# Fitting a minibinder to a TadE-like protein

A tyrosine near one end of a long, largely hydrophobic helix offers a binder both an aromatic ring to lean on and a hydroxyl to hydrogen-bond with. It belongs to the target, a TadE-like domain-containing protein from Acetobacteraceae. All structures and binding effects described here are computed, and none has been measured.

Target sequence: MVRRLRSLLPRLGNRGAYALEFALLTPVFLTLVTMTMEIAWQLAIGAGLDHGTRVAARWASTGQSAPSGLSNSQYVARVIAQSSGMPIVATNLTVVTEAFSSISTLNGSGTAGLGNAGQIVRYRITYQSNALTPVGRSLVPNGLFRHTTSVVTRNEPYAIR

Starting binder: SIPEKFSKVSNALSEYIKVYDEAVDDVLNGGDDDDIDKKIKKLKKLAKKIIKFLILLIKEVLQ

Structure prediction before any mutation:
């Protein structure tokens, strides 16, 4: 086998072998570019999530309530999606809010909800983002990238729910 | 930092394109086989470097 391969190498020439190397290197390069694009997209989703969460936290800190027919968590998710500047789907958001009477209690668990006037509220947001590219779909379970963000804010002293 | 790692990936991708084009030109123009082989080895090394940084970025960003 080896001696017959050596006798065939002069007929292939070094240029034929290089053509095979480049044929293999091209799909590798395209995959790397596609992975880079996916990561850039997911970074933008994460930044949009963070921005939208800060907007929603400001809305909630004023003491406003969700419109009739929506829970406060559902409306917070809608505000996040609408204000993110990214194609974030509100139904893929998980919104957990906890209220605290003081900063010293943040190490533990708070009271569920958006809190009362002057209370401190911790927003824990999780988002399942669809992969943008086929390469990205293969990198994560079910083609979903998981993003998390957390924001802590104090409700206004006049917030009335 | 994520911006630094992303910049390194971008620079490595740009260098990959440059070296790839030079290697193809050398093959088409009858360039020296030792120079071509060095460029192909460099492309493989750059790909491994890019993969390594992309995996680190995925772990940092998406936990």

The binder has 63 residues and lays two helices along the target's helix. Each trial mutates the reference, meaning the best design so far, and is compared with it.

## The aromatic end and the middle of the helix

What happens with I36F, which enlarges a binder residue resting against that tyrosine, the target's Y18? The mutation is predicted to weaken binding greatly. No reliable pose emerges, and one possibility is that a rigid ring is too bulky for the space isoleucine fills.

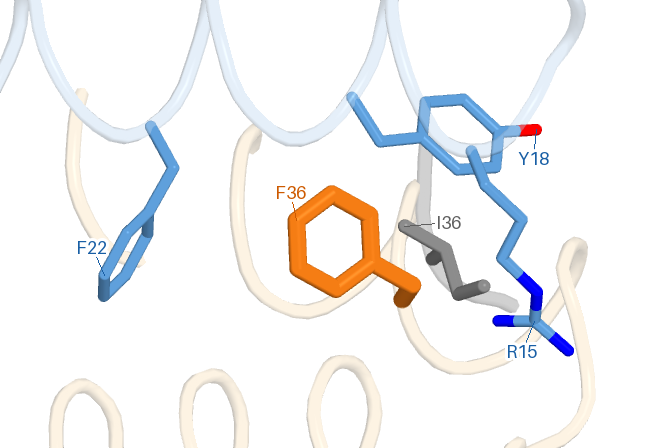
I36F beside target R15, Y18 and F22, with the old side chain gray, the new one orange and target residues blue. In every panel, a dashed line is a polar contact in that particular model; some don't hold up in repeat predictions, and the text doesn't count them.

How does L54Q fare, given that the binder's leucine touches target L32, M35, T36 and I39? Predicted binding is about unchanged, and the reference stays. Glutamine still meets M35 and I39 and forms hydrogen bonds to T36 and the L32 backbone, which may offset the cost of burying its amide.

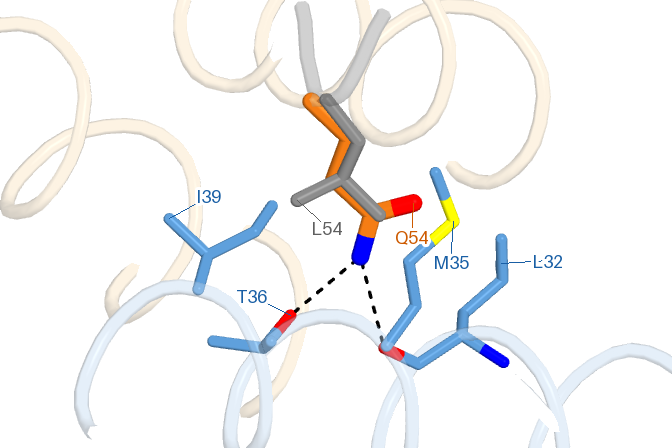
L54Q among target L32, M35, T36 and I39.

What does Y16N+K44S do? Binder Y16 lies against target F29 and hydrogen-bonds to the L25 backbone, while binder K44 forms a salt bridge with target E21. The pair is predicted to weaken binding sharply, with no dependable pose. Losing the ring, the charge or both could be responsible.

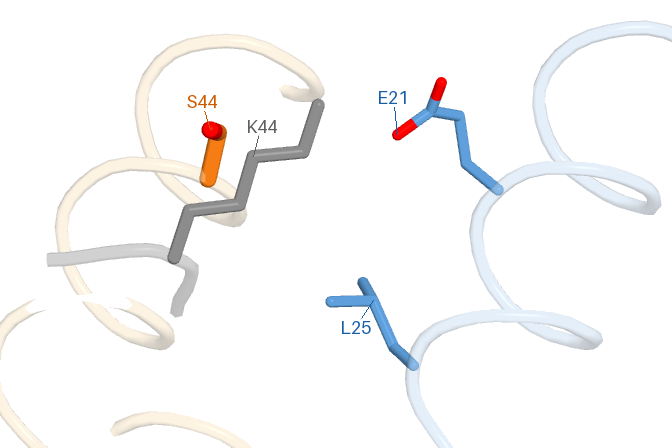
K44S near target E21 and L25, with the variant laid onto the earlier design's pose.

What about G30D, in the binder's connecting loop, where glycine only grazes target R15? It is predicted to weaken binding. Aspartate comes no closer to a real interaction with the arginine, and binder D33 loses its hydrogen bond to target Y18. The loop may rely on glycine's flexibility.

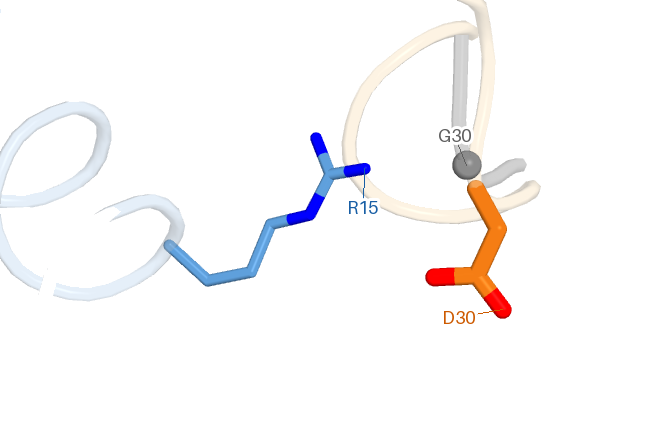
G30D near target R15.

How does G30D+I36E compare, placing acids at both the binder's glancing contact with target R15 and its contact with Y18? A large loss of binding is predicted, and the pose is uncertain. Since G30D alone is milder, glutamate probably adds harm by putting a charge where a hydrophobic side chain covered the ring.

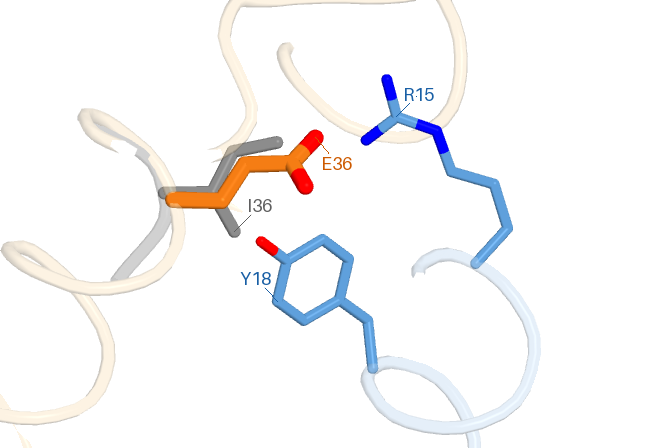
I36E near target R15 and Y18, with the variant laid onto the earlier design's pose.

What comes of I2G+I36M, which changes binder residues touching target L43 and Y18, respectively? Together they are predicted to weaken binding, and no trustworthy pose results. Glycine removes a side chain and methionine gives up isoleucine's compact branching, but their effects cannot be separated.

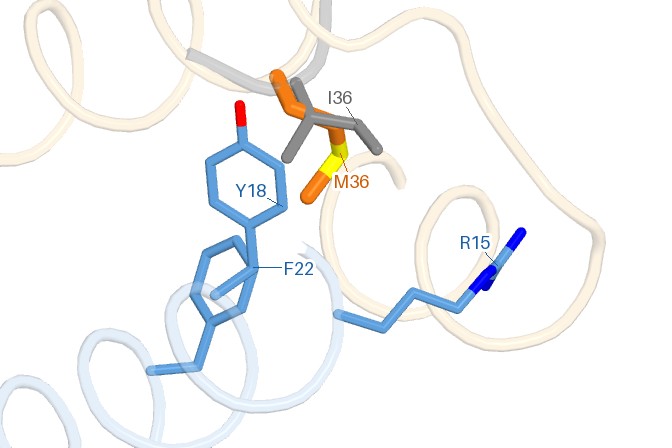
I36M beside target R15, Y18 and F22.

What is the effect of I40F, where the binder's isoleucine sits among target Y18, E21 and F22? The prediction is weaker binding, without a well-defined pose. With three target side chains already close by, there may be too little room for a ring.

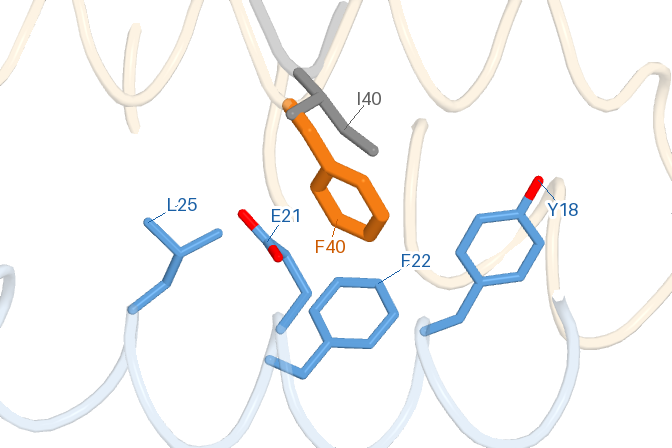
I40F with target Y18, E21, F22 and L25.

## The hydrophobic face

How does the design respond to A47M, at a binder alanine that scarcely reaches target V28 and L32? This mutation is predicted to strengthen binding and is carried into the new reference. Methionine lies against target L25, V28 and F29, probably filling a hydrophobic gap with its long, flexible chain. The gain comes even though binder F6 loses touch with target L43 and binder Y16 loses its hydrogen bond to the L25 backbone.

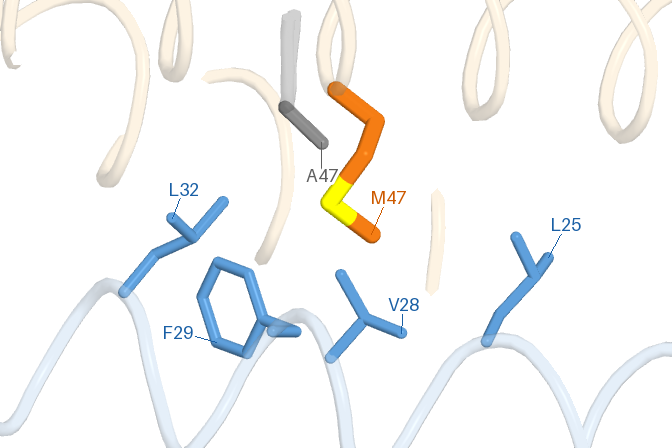
A47M among target L25, V28, F29 and L32.

Where does F6W lead, with the binder's phenylalanine now resting on target T36 and A40? It is predicted to weaken binding. Tryptophan keeps both partners and also reaches target I39, so the contacts do not explain the loss.

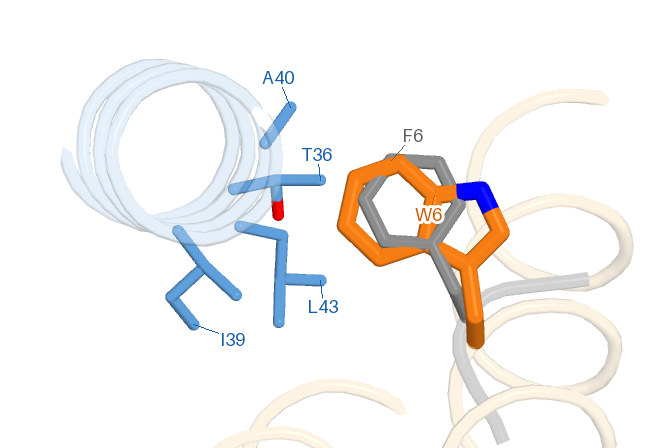
F6W facing target T36, I39, A40 and L43.

What happens when I51V shortens a binder side chain that touches target L32? Much weaker binding is predicted, and the binder has no reliable placement. The missing carbon may matter for covering L32, although so large an effect is hard to explain without a pose.

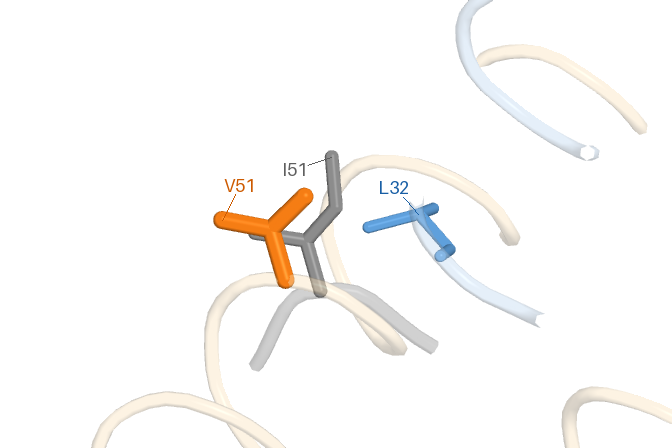
I51V next to target L32.

And Y20M+I50F? Binder Y20 meets target F22 and hydrogen-bonds to T26, while binder I50 touches target L32. The combination is predicted to weaken binding severely and leaves the pose in doubt. Removing a ring beside F22 or crowding one against L32 could each be the cause.

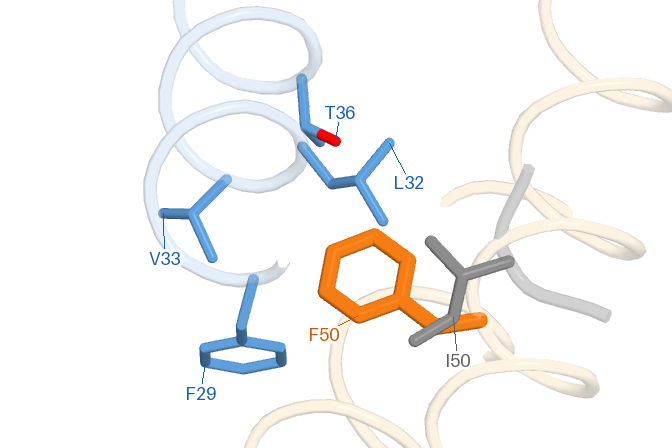
I50F near target F29, L32, V33 and T36.

## The strand and the sides of the helix

What does L62N do in the binder's tail, where leucine leans on target F145? It is predicted to strengthen binding, and it joins A47M in the reference. Asparagine keeps the F145 contact, adds V140 and hydrogen-bonds to the backbone of target R146. A strand's exposed backbone needs polar partners, which plausibly explains the gain. New contacts also form between binder K44 and target L25, binder I58 and target L139, and binder V61 and target Q42.

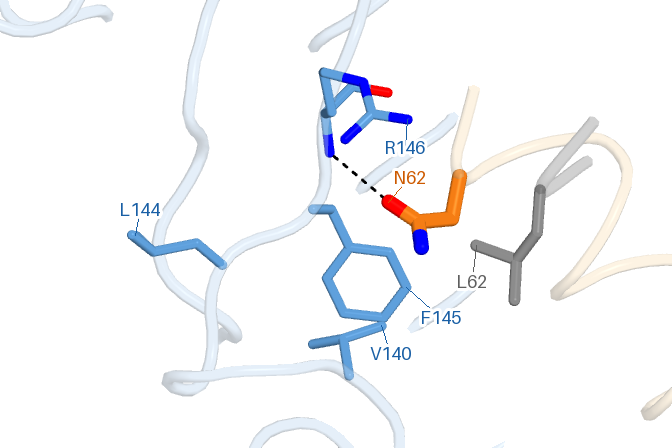
L62N beside target V140, L144, F145 and R146.

How does A23N fare at the binder alanine lying against target F22? The mutation is predicted to weaken binding greatly, with no convincing pose. A larger, polar side chain probably suits this close approach to an aromatic ring poorly.

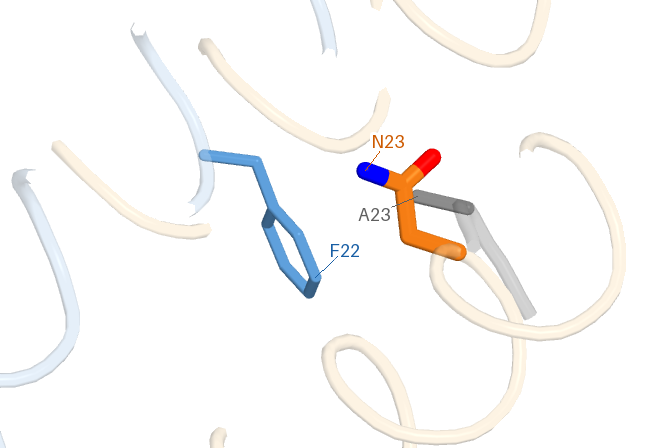
A23N next to target F22.

What follows from Y20F+I58V? Binder Y20 touches target F22 and hydrogen-bonds to T26, and binder I58 touches target I39 and L139. Stronger binding is predicted, so both mutations enter the reference. F20 stays on F22 without the hydrogen bond, and V58 retains only I39. These reduced contacts do not explain the improvement, and neither mutation can be credited alone.

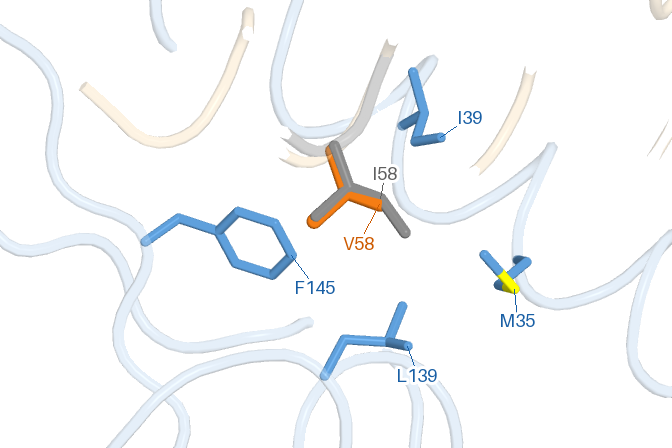
I58V with target M35, I39, L139 and F145.

What if A23I puts a larger hydrophobic residue at the binder alanine's contact with target F22? A steep drop in binding is predicted. Isoleucine still touches F22, but binder V24 and V27 lose that ring, and binder I40 loses target E21. Taken with A23N, this suggests that extra bulk, polar or not, holds the surfaces apart.

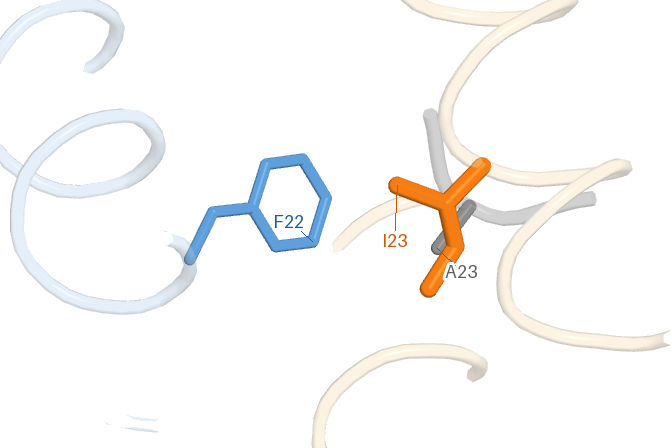
A23I next to target F22.

What does L54K do to a binder position now touching target L32, M35 and T36? It is predicted to weaken binding substantially, and no dependable pose is found. Neutral glutamine was tolerated here in the starting design, so the likely problem is burying a full charge.

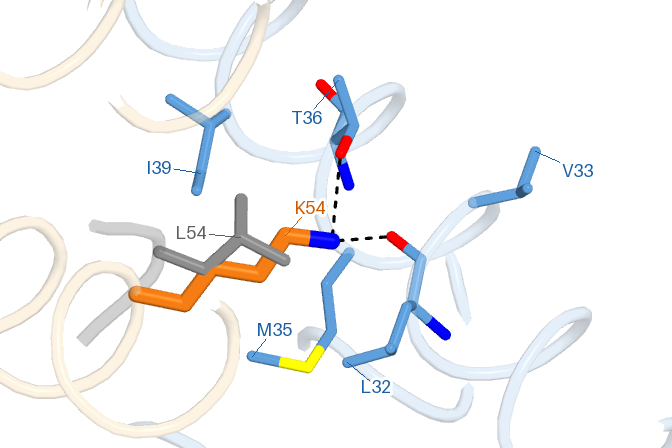
L54K among target L32, V33, M35, T36 and I39.

How does I36F behave in the current reference, where the binder's isoleucine still rests on target Y18? Once again it is predicted to weaken binding greatly. This time the ring is seen touching target Y18 and F22, while binder I40 loses Y18. That fits the idea of a bulky residue displacing its neighbor.

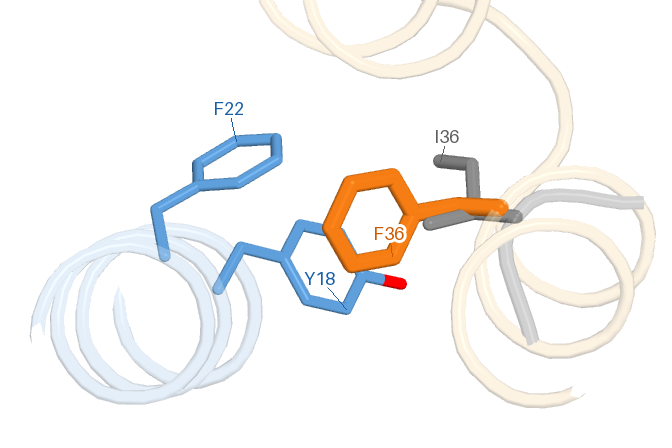
I36F beside target Y18 and F22.

What is the result of L54I+N62R? Binder L54 touches target L32, M35 and T36, while binder N62 meets target V140 and F145 and bonds to the R146 backbone. The pair is predicted to weaken binding sharply. The binder takes a different pose, with I54 on target V33 and T36 and R62 lacking any consistent partner. Either the altered branching or the loss of the tail's anchor could drive the shift.

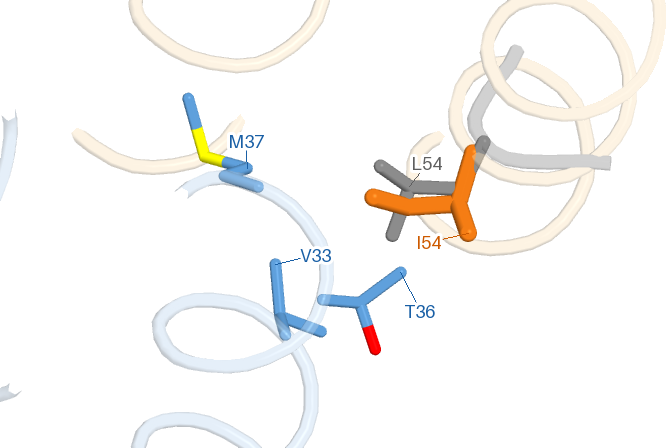
L54I near target V33, T36 and M37, with the old binder laid onto the new pose.

What about N62Q, which lengthens the binder amide that touches target V140 and F145 and bonds to the R146 backbone? It is predicted to weaken binding. Glutamine preserves all those contacts, but neighboring binder Q63 loses its hydrogen bonds to the backbones of target R146 and T148. The extra carbon probably moves the tail out of line with the strand.

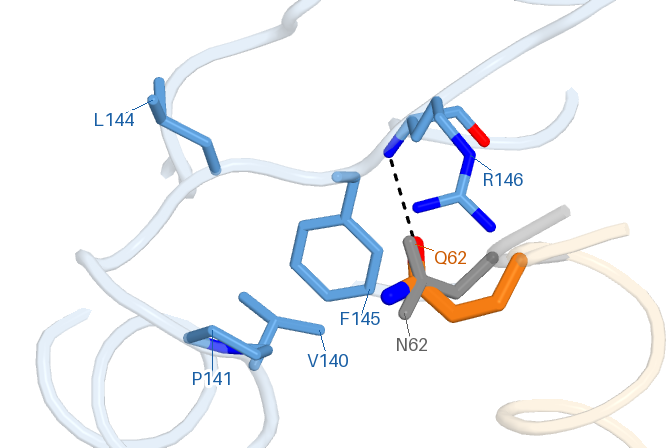
N62Q beside target V140, P141, L144, F145 and R146.

## What the target wants

The best design carries Y20F+A47M+I58V+L62N. It is predicted to bind far more strongly than the starting binder, and its modelled interface is well defined.

Best design: SIPEKFSKVSNALSEYIKVFDEAVDDVLNGGDDDDIDKKIKKLKKLMKKIIKFLILLVKEVNQ

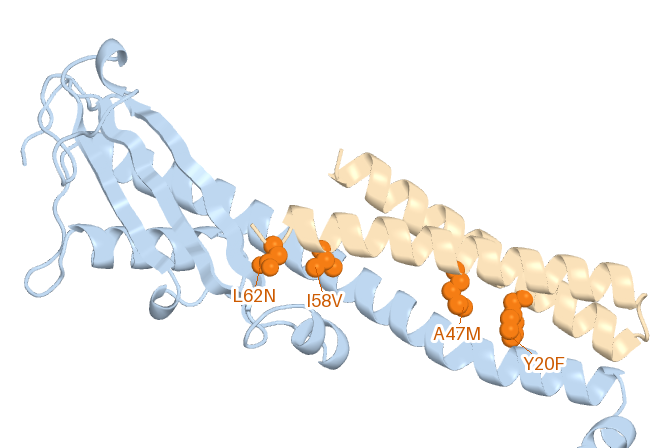
The final complex, with the target pale blue, the binder pale orange and side chains that differ from the start shown as orange spheres.

Around target Y18 and F22, the predictions favor a close fit: alanine at binder position 23, isoleucines at 36 and 40, and glycine in the loop at 30. Both successive references with a ring at binder position 20 keep it on F22, and the best does without its hydroxyl. Binder D33 and D37 supply hydrogen bonds at this end, and binder K44 pairs with target E21.

Along the hydrophobic face, they favor methionine at binder position 47 to cover target L25, V28 and F29, isoleucine at 51 against L32, and phenylalanine over tryptophan at 6. Position 54 takes an uncharged side chain, leucine or glutamine. At the target's strand, they favor a short amide at binder position 62, which bonds to the R146 backbone while binder Q63 reaches R146 and T148.

The changes to avoid, on these predictions, are added bulk beside target Y18 and F22, charge at binder positions 36 and 54, a shorter side chain at 51 and a longer amide at 62. Extra size is favored at position 47, where the original residue left the target's surface largely uncovered.